Interviewer: What is the target, and where is the site?

Designer: It is a class GN sortase from Gammaproteobacteria, possibly a single domain of it. The site consists of beta strands and neighboring loops, and the binder is an antibody Fv. All structures and binding changes here are computational predictions, not observations.

Interviewer: The target sequence is: MLINETDGVSDLQQGRAGVWLKYLGLALLLVGTSLWMKGSYIYLKAELGQYLINRAWQQSLVSGSQYKPWFWADTWPLARMEIPSQGITQIVLAGDSGQALAFGPGHTSVSAQPGADGVVVISGHRDTHFRFLQYLALDDTIIVQNWEGQHTVYRVSGMQVVNEDVLIAPNNNVRNLMLVTCWPFNSSGANSKHRFIVHAQAIDKSL

The starting Fv is: VH: EVTLKESGPALVKPTQTLTLTCTFSGFSESVDNMDFGWIRQPPGKALEWLANIIFSYLLHYNPSLKNRLTISKDTSKNQVVLTMTNMDPVDTATYYCARLYNGVADVWGQGTMVTVSS VL: DIQMTQSPSSLSASVGDRVTITCLASEDINNKLAWYQQKPGKAPKLLIYAASTLQSGVPSRFSGSGSGTDYTLTISSLQPEDFATYYCQQHLYEPNTFGGGTKVEIK

Designer: H: and L: mark the binder's heavy and light chains, and target residues have no prefix. Numbering runs sequentially along each chain. Every step mutates the parent sequence, the best design so far.

Interviewer: What does L:p.Glu94Thr do?

Designer: Predicted binding is improved, and the mutation is kept. In CDR-L3, glutamate rests against Gln160 and Val162. Threonine gives that up but keeps the backbone pairing with Val161 and adds another hydrogen bond to that backbone, which its short, hydroxyl-bearing side chain seems well placed to reach.

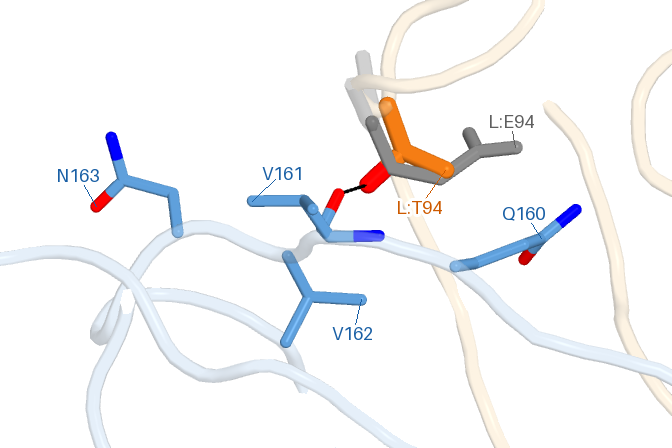
L:p.Glu94Thr beside Gln160, Val161 and Val162, with the old side chain gray, the new one orange and target residues blue. Here and below, any dashes link polar atoms that lie close in one sampled model; the text goes by what most predictions agree on, which may be fewer bonds.

Interviewer: And H:p.His60Val/L:p.Leu92Ala?

Designer: Predicted affinity is lower, so the parent sequence stays. H:Val60 touches Val166 as histidine does, but L:Ala92 loses leucine's backbone bond to Val161 and most of its packing against Val161 and Trp183. That is the likelier cause, though neither mutation is isolated.

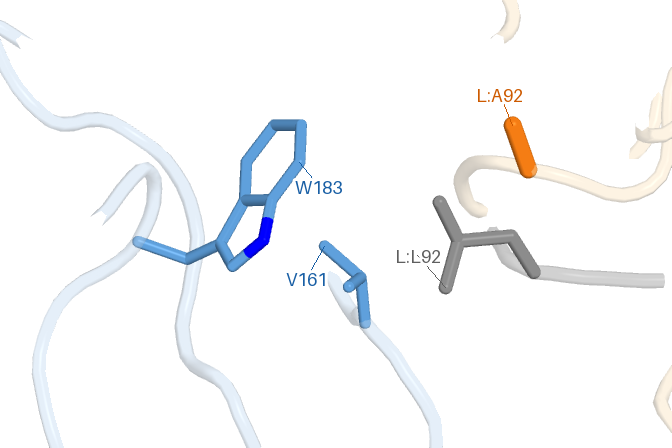
L:p.Leu92Ala beside Val161 and Trp183.

Interviewer: What about H:p.Ser56Ala/H:p.Leu59Gly/H:p.His60Val/H:p.Tyr101Arg?

Designer: This step is computed to be favorable and becomes the parent sequence. The contacts don't explain why. In CDR-H2, H:Gly59 loses a backbone bond to Leu167 and H:Val60 leaves Val166, while the other two positions have little contact before or after.

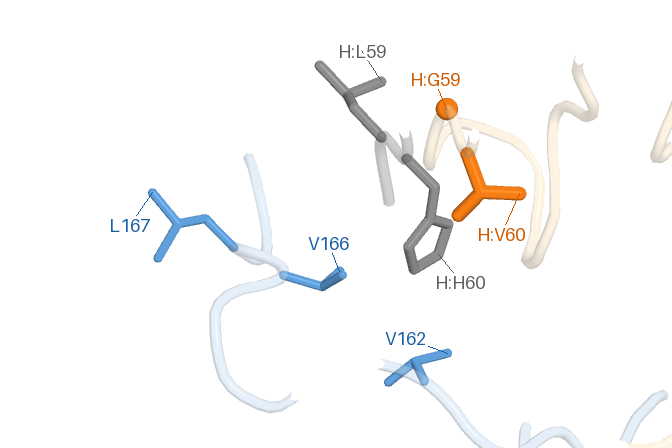
H:p.Leu59Gly/H:p.His60Val near Val162, Val166 and Leu167.

Interviewer: How does H:p.Phe55Asp/L:p.Thr94Lys fare?

Designer: Predicted binding is reduced, and both are dropped. The H:Phe55 ring in CDR-H2 lies against Gln160, Met178, Ile197 and His199, whereas aspartate offers only a hydrogen bond to His199, probably a poor trade on a partly hydrophobic surface. L:Lys94 reaches Gln160 and Val162 but lacks threonine's extra bond.

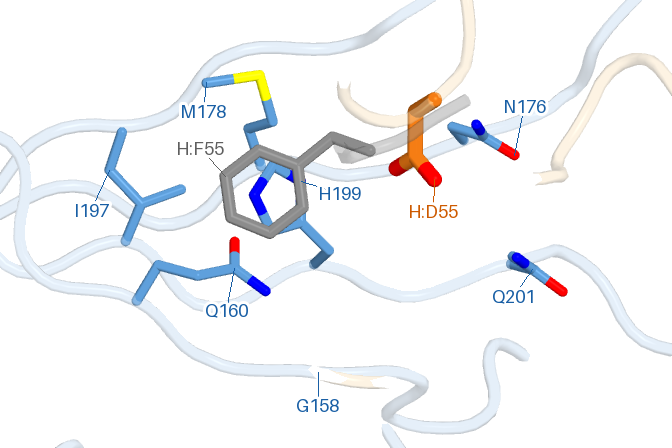
H:p.Phe55Asp among Gln160, Met178, Ile197 and His199.

Interviewer: And H:p.Asn33Leu/H:p.Tyr57Leu/H:p.Gly103Gln/L:p.Thr94Arg?

Designer: Predicted affinity is far lower, so the set is discarded. In the parent sequence, H:Asn33 hydrogen-bonds to Asn176, H:Tyr57 covers Val119 and Met178, and L:Thr94 bonds to Val161. The mutant cannot be placed reliably on the target, leaving its contacts unknown.

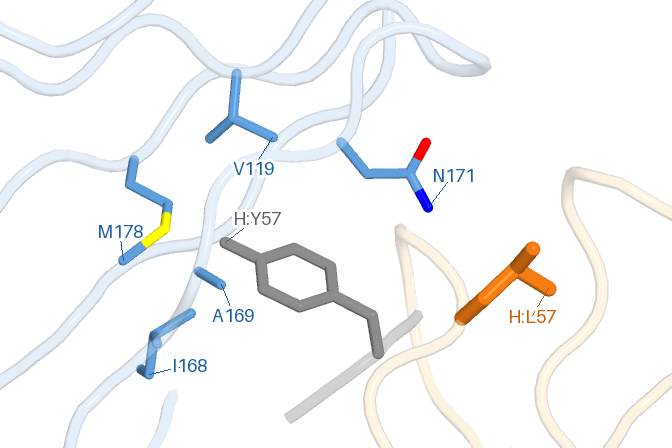
H:p.Tyr57Leu with Val119, Ala169, Asn171 and Met178.

Interviewer: What happens with L:p.Tyr93Ile?

Designer: It is computed to be unfavorable, and tyrosine stays. Isoleucine still meets Val161 and Trp183 and adds His194, but loses the hydrogen bond to Trp183. Hydrophobic contact alone seems not to replace a ring with a polar tip.

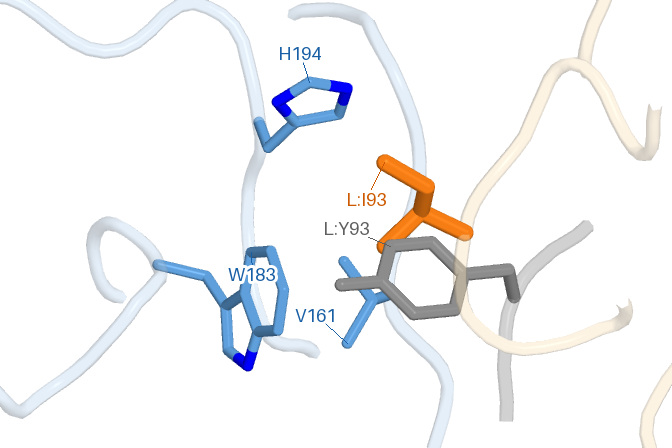
L:p.Tyr93Ile beside Val161, Trp183 and His194.

Interviewer: And H:p.Phe55Lys/H:p.Val104Ala?

Designer: The pair reduces predicted binding and is set aside. Lysine only grazes Ser157 and His199, and the binder shifts. Neither H:Val104 nor H:Ala104 makes lasting target contact, so the missing ring is the likelier explanation.

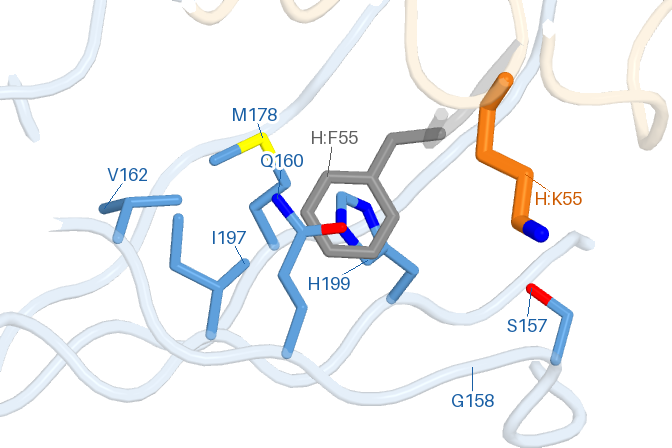
H:p.Phe55Lys near Ser157, Met178, Ile197 and His199.

Interviewer: What does H:p.Asn33Gln/H:p.Gly59Leu do?

Designer: Predicted affinity is higher, and both enter the parent sequence. In CDR-H1, the longer amide keeps asparagine's contacts with Val174, Asn176 and Gln201. The restored H:Leu59 regains the backbone bond to Leu167 and settles against Leu167 and Ala169. That may secure CDR-H2 along the strand, although either mutation could contribute.

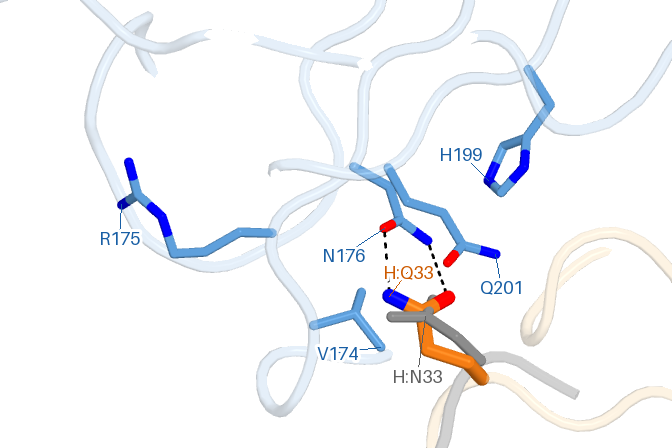
H:p.Asn33Gln beside Val174, Asn176 and Gln201.

Interviewer: And next door, H:p.Asp32Glu?

Designer: Predicted binding is essentially unchanged, so aspartate remains. Both acids touch Asn173 and hydrogen-bond to Asn171, aspartate through its backbone, so the extra length appears to add little.

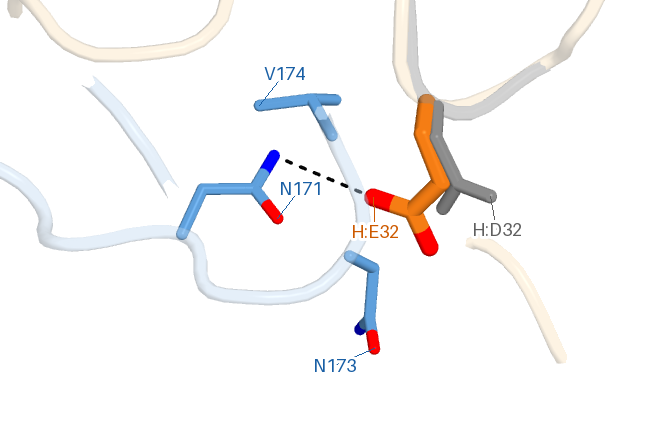
H:p.Asp32Glu near Asn171, Asn173 and Val174.

Interviewer: What about H:p.Asn102Arg/H:p.Gly103Asn in CDR-H3?

Designer: This step is computed to be unfavorable and is not kept. H:Asn102 hydrogen-bonds to the backbone of Ser157 and Met159, a task suited to a small amide, and its own backbone bonds to Gln160. Neither new residue holds a stable contact.

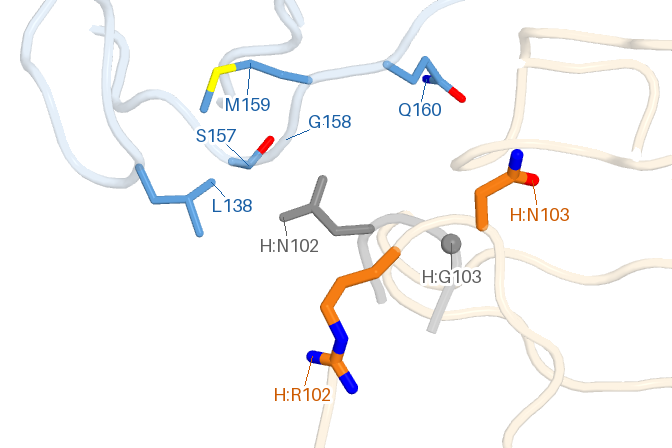
H:p.Asn102Arg/H:p.Gly103Asn near Ser157, Gly158, Met159 and Gln160.

Interviewer: How does L:p.Tyr93Ile fare in the current parent sequence?

Designer: Again predicted affinity is lower, and tyrosine is retained. Isoleucine once more gains His194 and forfeits the Trp183 hydrogen bond, so the preference holds in both backgrounds.

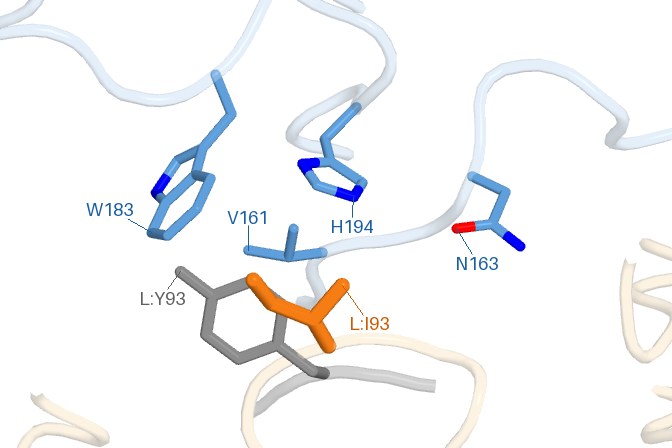
L:p.Tyr93Ile with Val161, Asn163, Trp183 and His194.

Interviewer: And H:p.Gln33Asn/H:p.Ala56Ser/H:p.Val60His/L:p.Thr94Glu?

Designer: Predicted binding is greatly reduced, so these reversions are rejected. H:His60 regains Val166, but H:Asn33 lacks the Val174 contact, H:Ser56 loses alanine's backbone bond to Asn171, and L:Glu94 loses the extra bond to Val161. Only the light-chain exchange has been compared alone, and that comparison suggests it bears part of the cost.

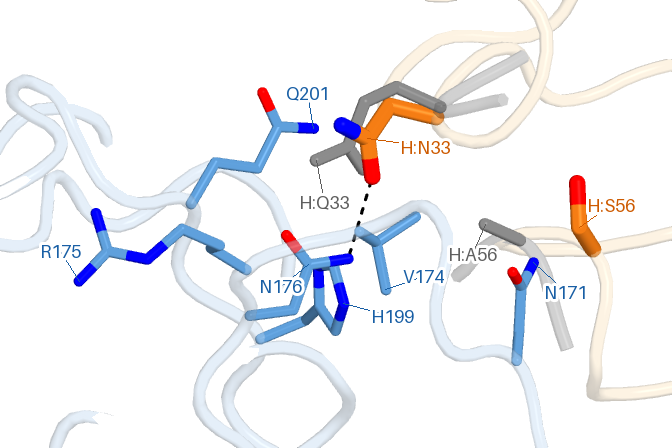
H:p.Gln33Asn/H:p.Ala56Ser near Asn171, Val174, Asn176 and Gln201.

Interviewer: What does H:p.Gly103Asn do by itself?

Designer: It lowers predicted affinity, and glycine stays. Asparagine presses against Gln160, which glycine only brushes, but neighboring H:Asn102 loses contact with Gly158. The loop may need glycine's small size or flexibility, so the earlier CDR-H3 result cannot be blamed on arginine alone.

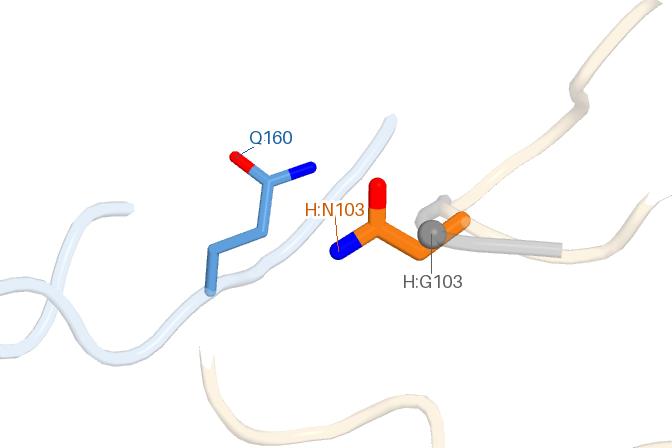
H:p.Gly103Asn beside Gln160.

Interviewer: And H:p.Phe55Leu/H:p.Tyr57Phe/H:p.Tyr61Leu/L:p.Leu92Ile?

Designer: The combination is computed to be strongly unfavorable and is dropped. H:Leu55 touches only Asn176, leaving the ring's patch from Gly158 to Gln160, Ile197 and His199. H:Leu61 scarcely reaches Leu167, where tyrosine rests. H:Phe57 keeps its predecessor's contacts, while L:Ile92 trades Trp183 for Met159 and Gln160. Lost aromatic packing is a plausible cause, but the effects cannot be separated.

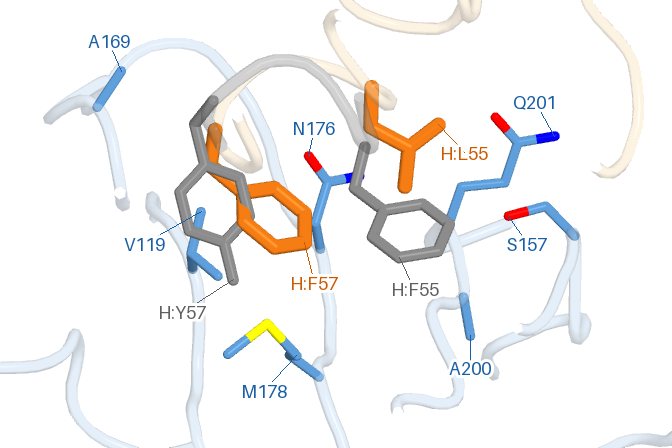
H:p.Phe55Leu/H:p.Tyr57Phe near Val119, Ala169, Asn176 and Met178.

Interviewer: Which design comes out best?

Designer: The one carrying H:p.Asn33Gln/H:p.Ser56Ala/H:p.His60Val/H:p.Tyr101Arg/L:p.Glu94Thr. Its predicted affinity is far higher than the starting design's, and its interface is modelled with confidence.

Its sequence is: VH: EVTLKESGPALVKPTQTLTLTCTFSGFSESVDQMDFGWIRQPPGKALEWLANIIFAYLLVYNPSLKNRLTISKDTSKNQVVLTMTNMDPVDTATYYCARLRNGVADVWGQGTMVTVSS VL: DIQMTQSPSSLSASVGDRVTITCLASEDINNKLAWYQQKPGKAPKLLIYAASTLQSGVPSRFSGSGSGTDYTLTISSLQPEDFATYYCQQHLYTPNTFGGGTKVEIK

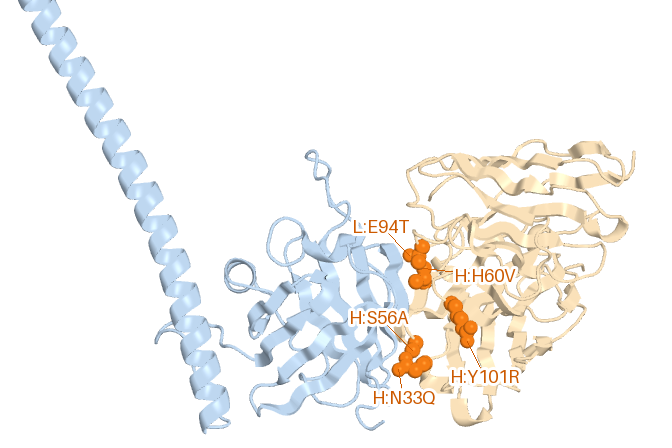
The final complex, with the target pale blue, the binder pale orange and side chains that differ from the start as orange spheres.

Interviewer: So what does this target want from a binder?

Designer: The predictions favor hydrogen bonds to its strand backbones, with hydrophobic packing alongside. L:Leu92 and the small, hydroxyl-bearing L:Thr94 pair with Val161, H:Leu59 with Leu167, and aromatic H:Tyr57 with Ala169. The H:Asn102 amide reaches Ser157 and Met159, with H:Gly103 preferred beside it.

They also favor L:Tyr93 against Trp183 and, on evidence from combined mutations, the H:Phe55 ring over Ile197 and His199 and the H:Gln33 amide by Asn176. H:Asp32 tolerates glutamate. The changes to avoid, by these predictions, are replacing the interface rings with charged or aliphatic side chains, trimming L:Leu92, and putting long, charged residues in place of L:Thr94.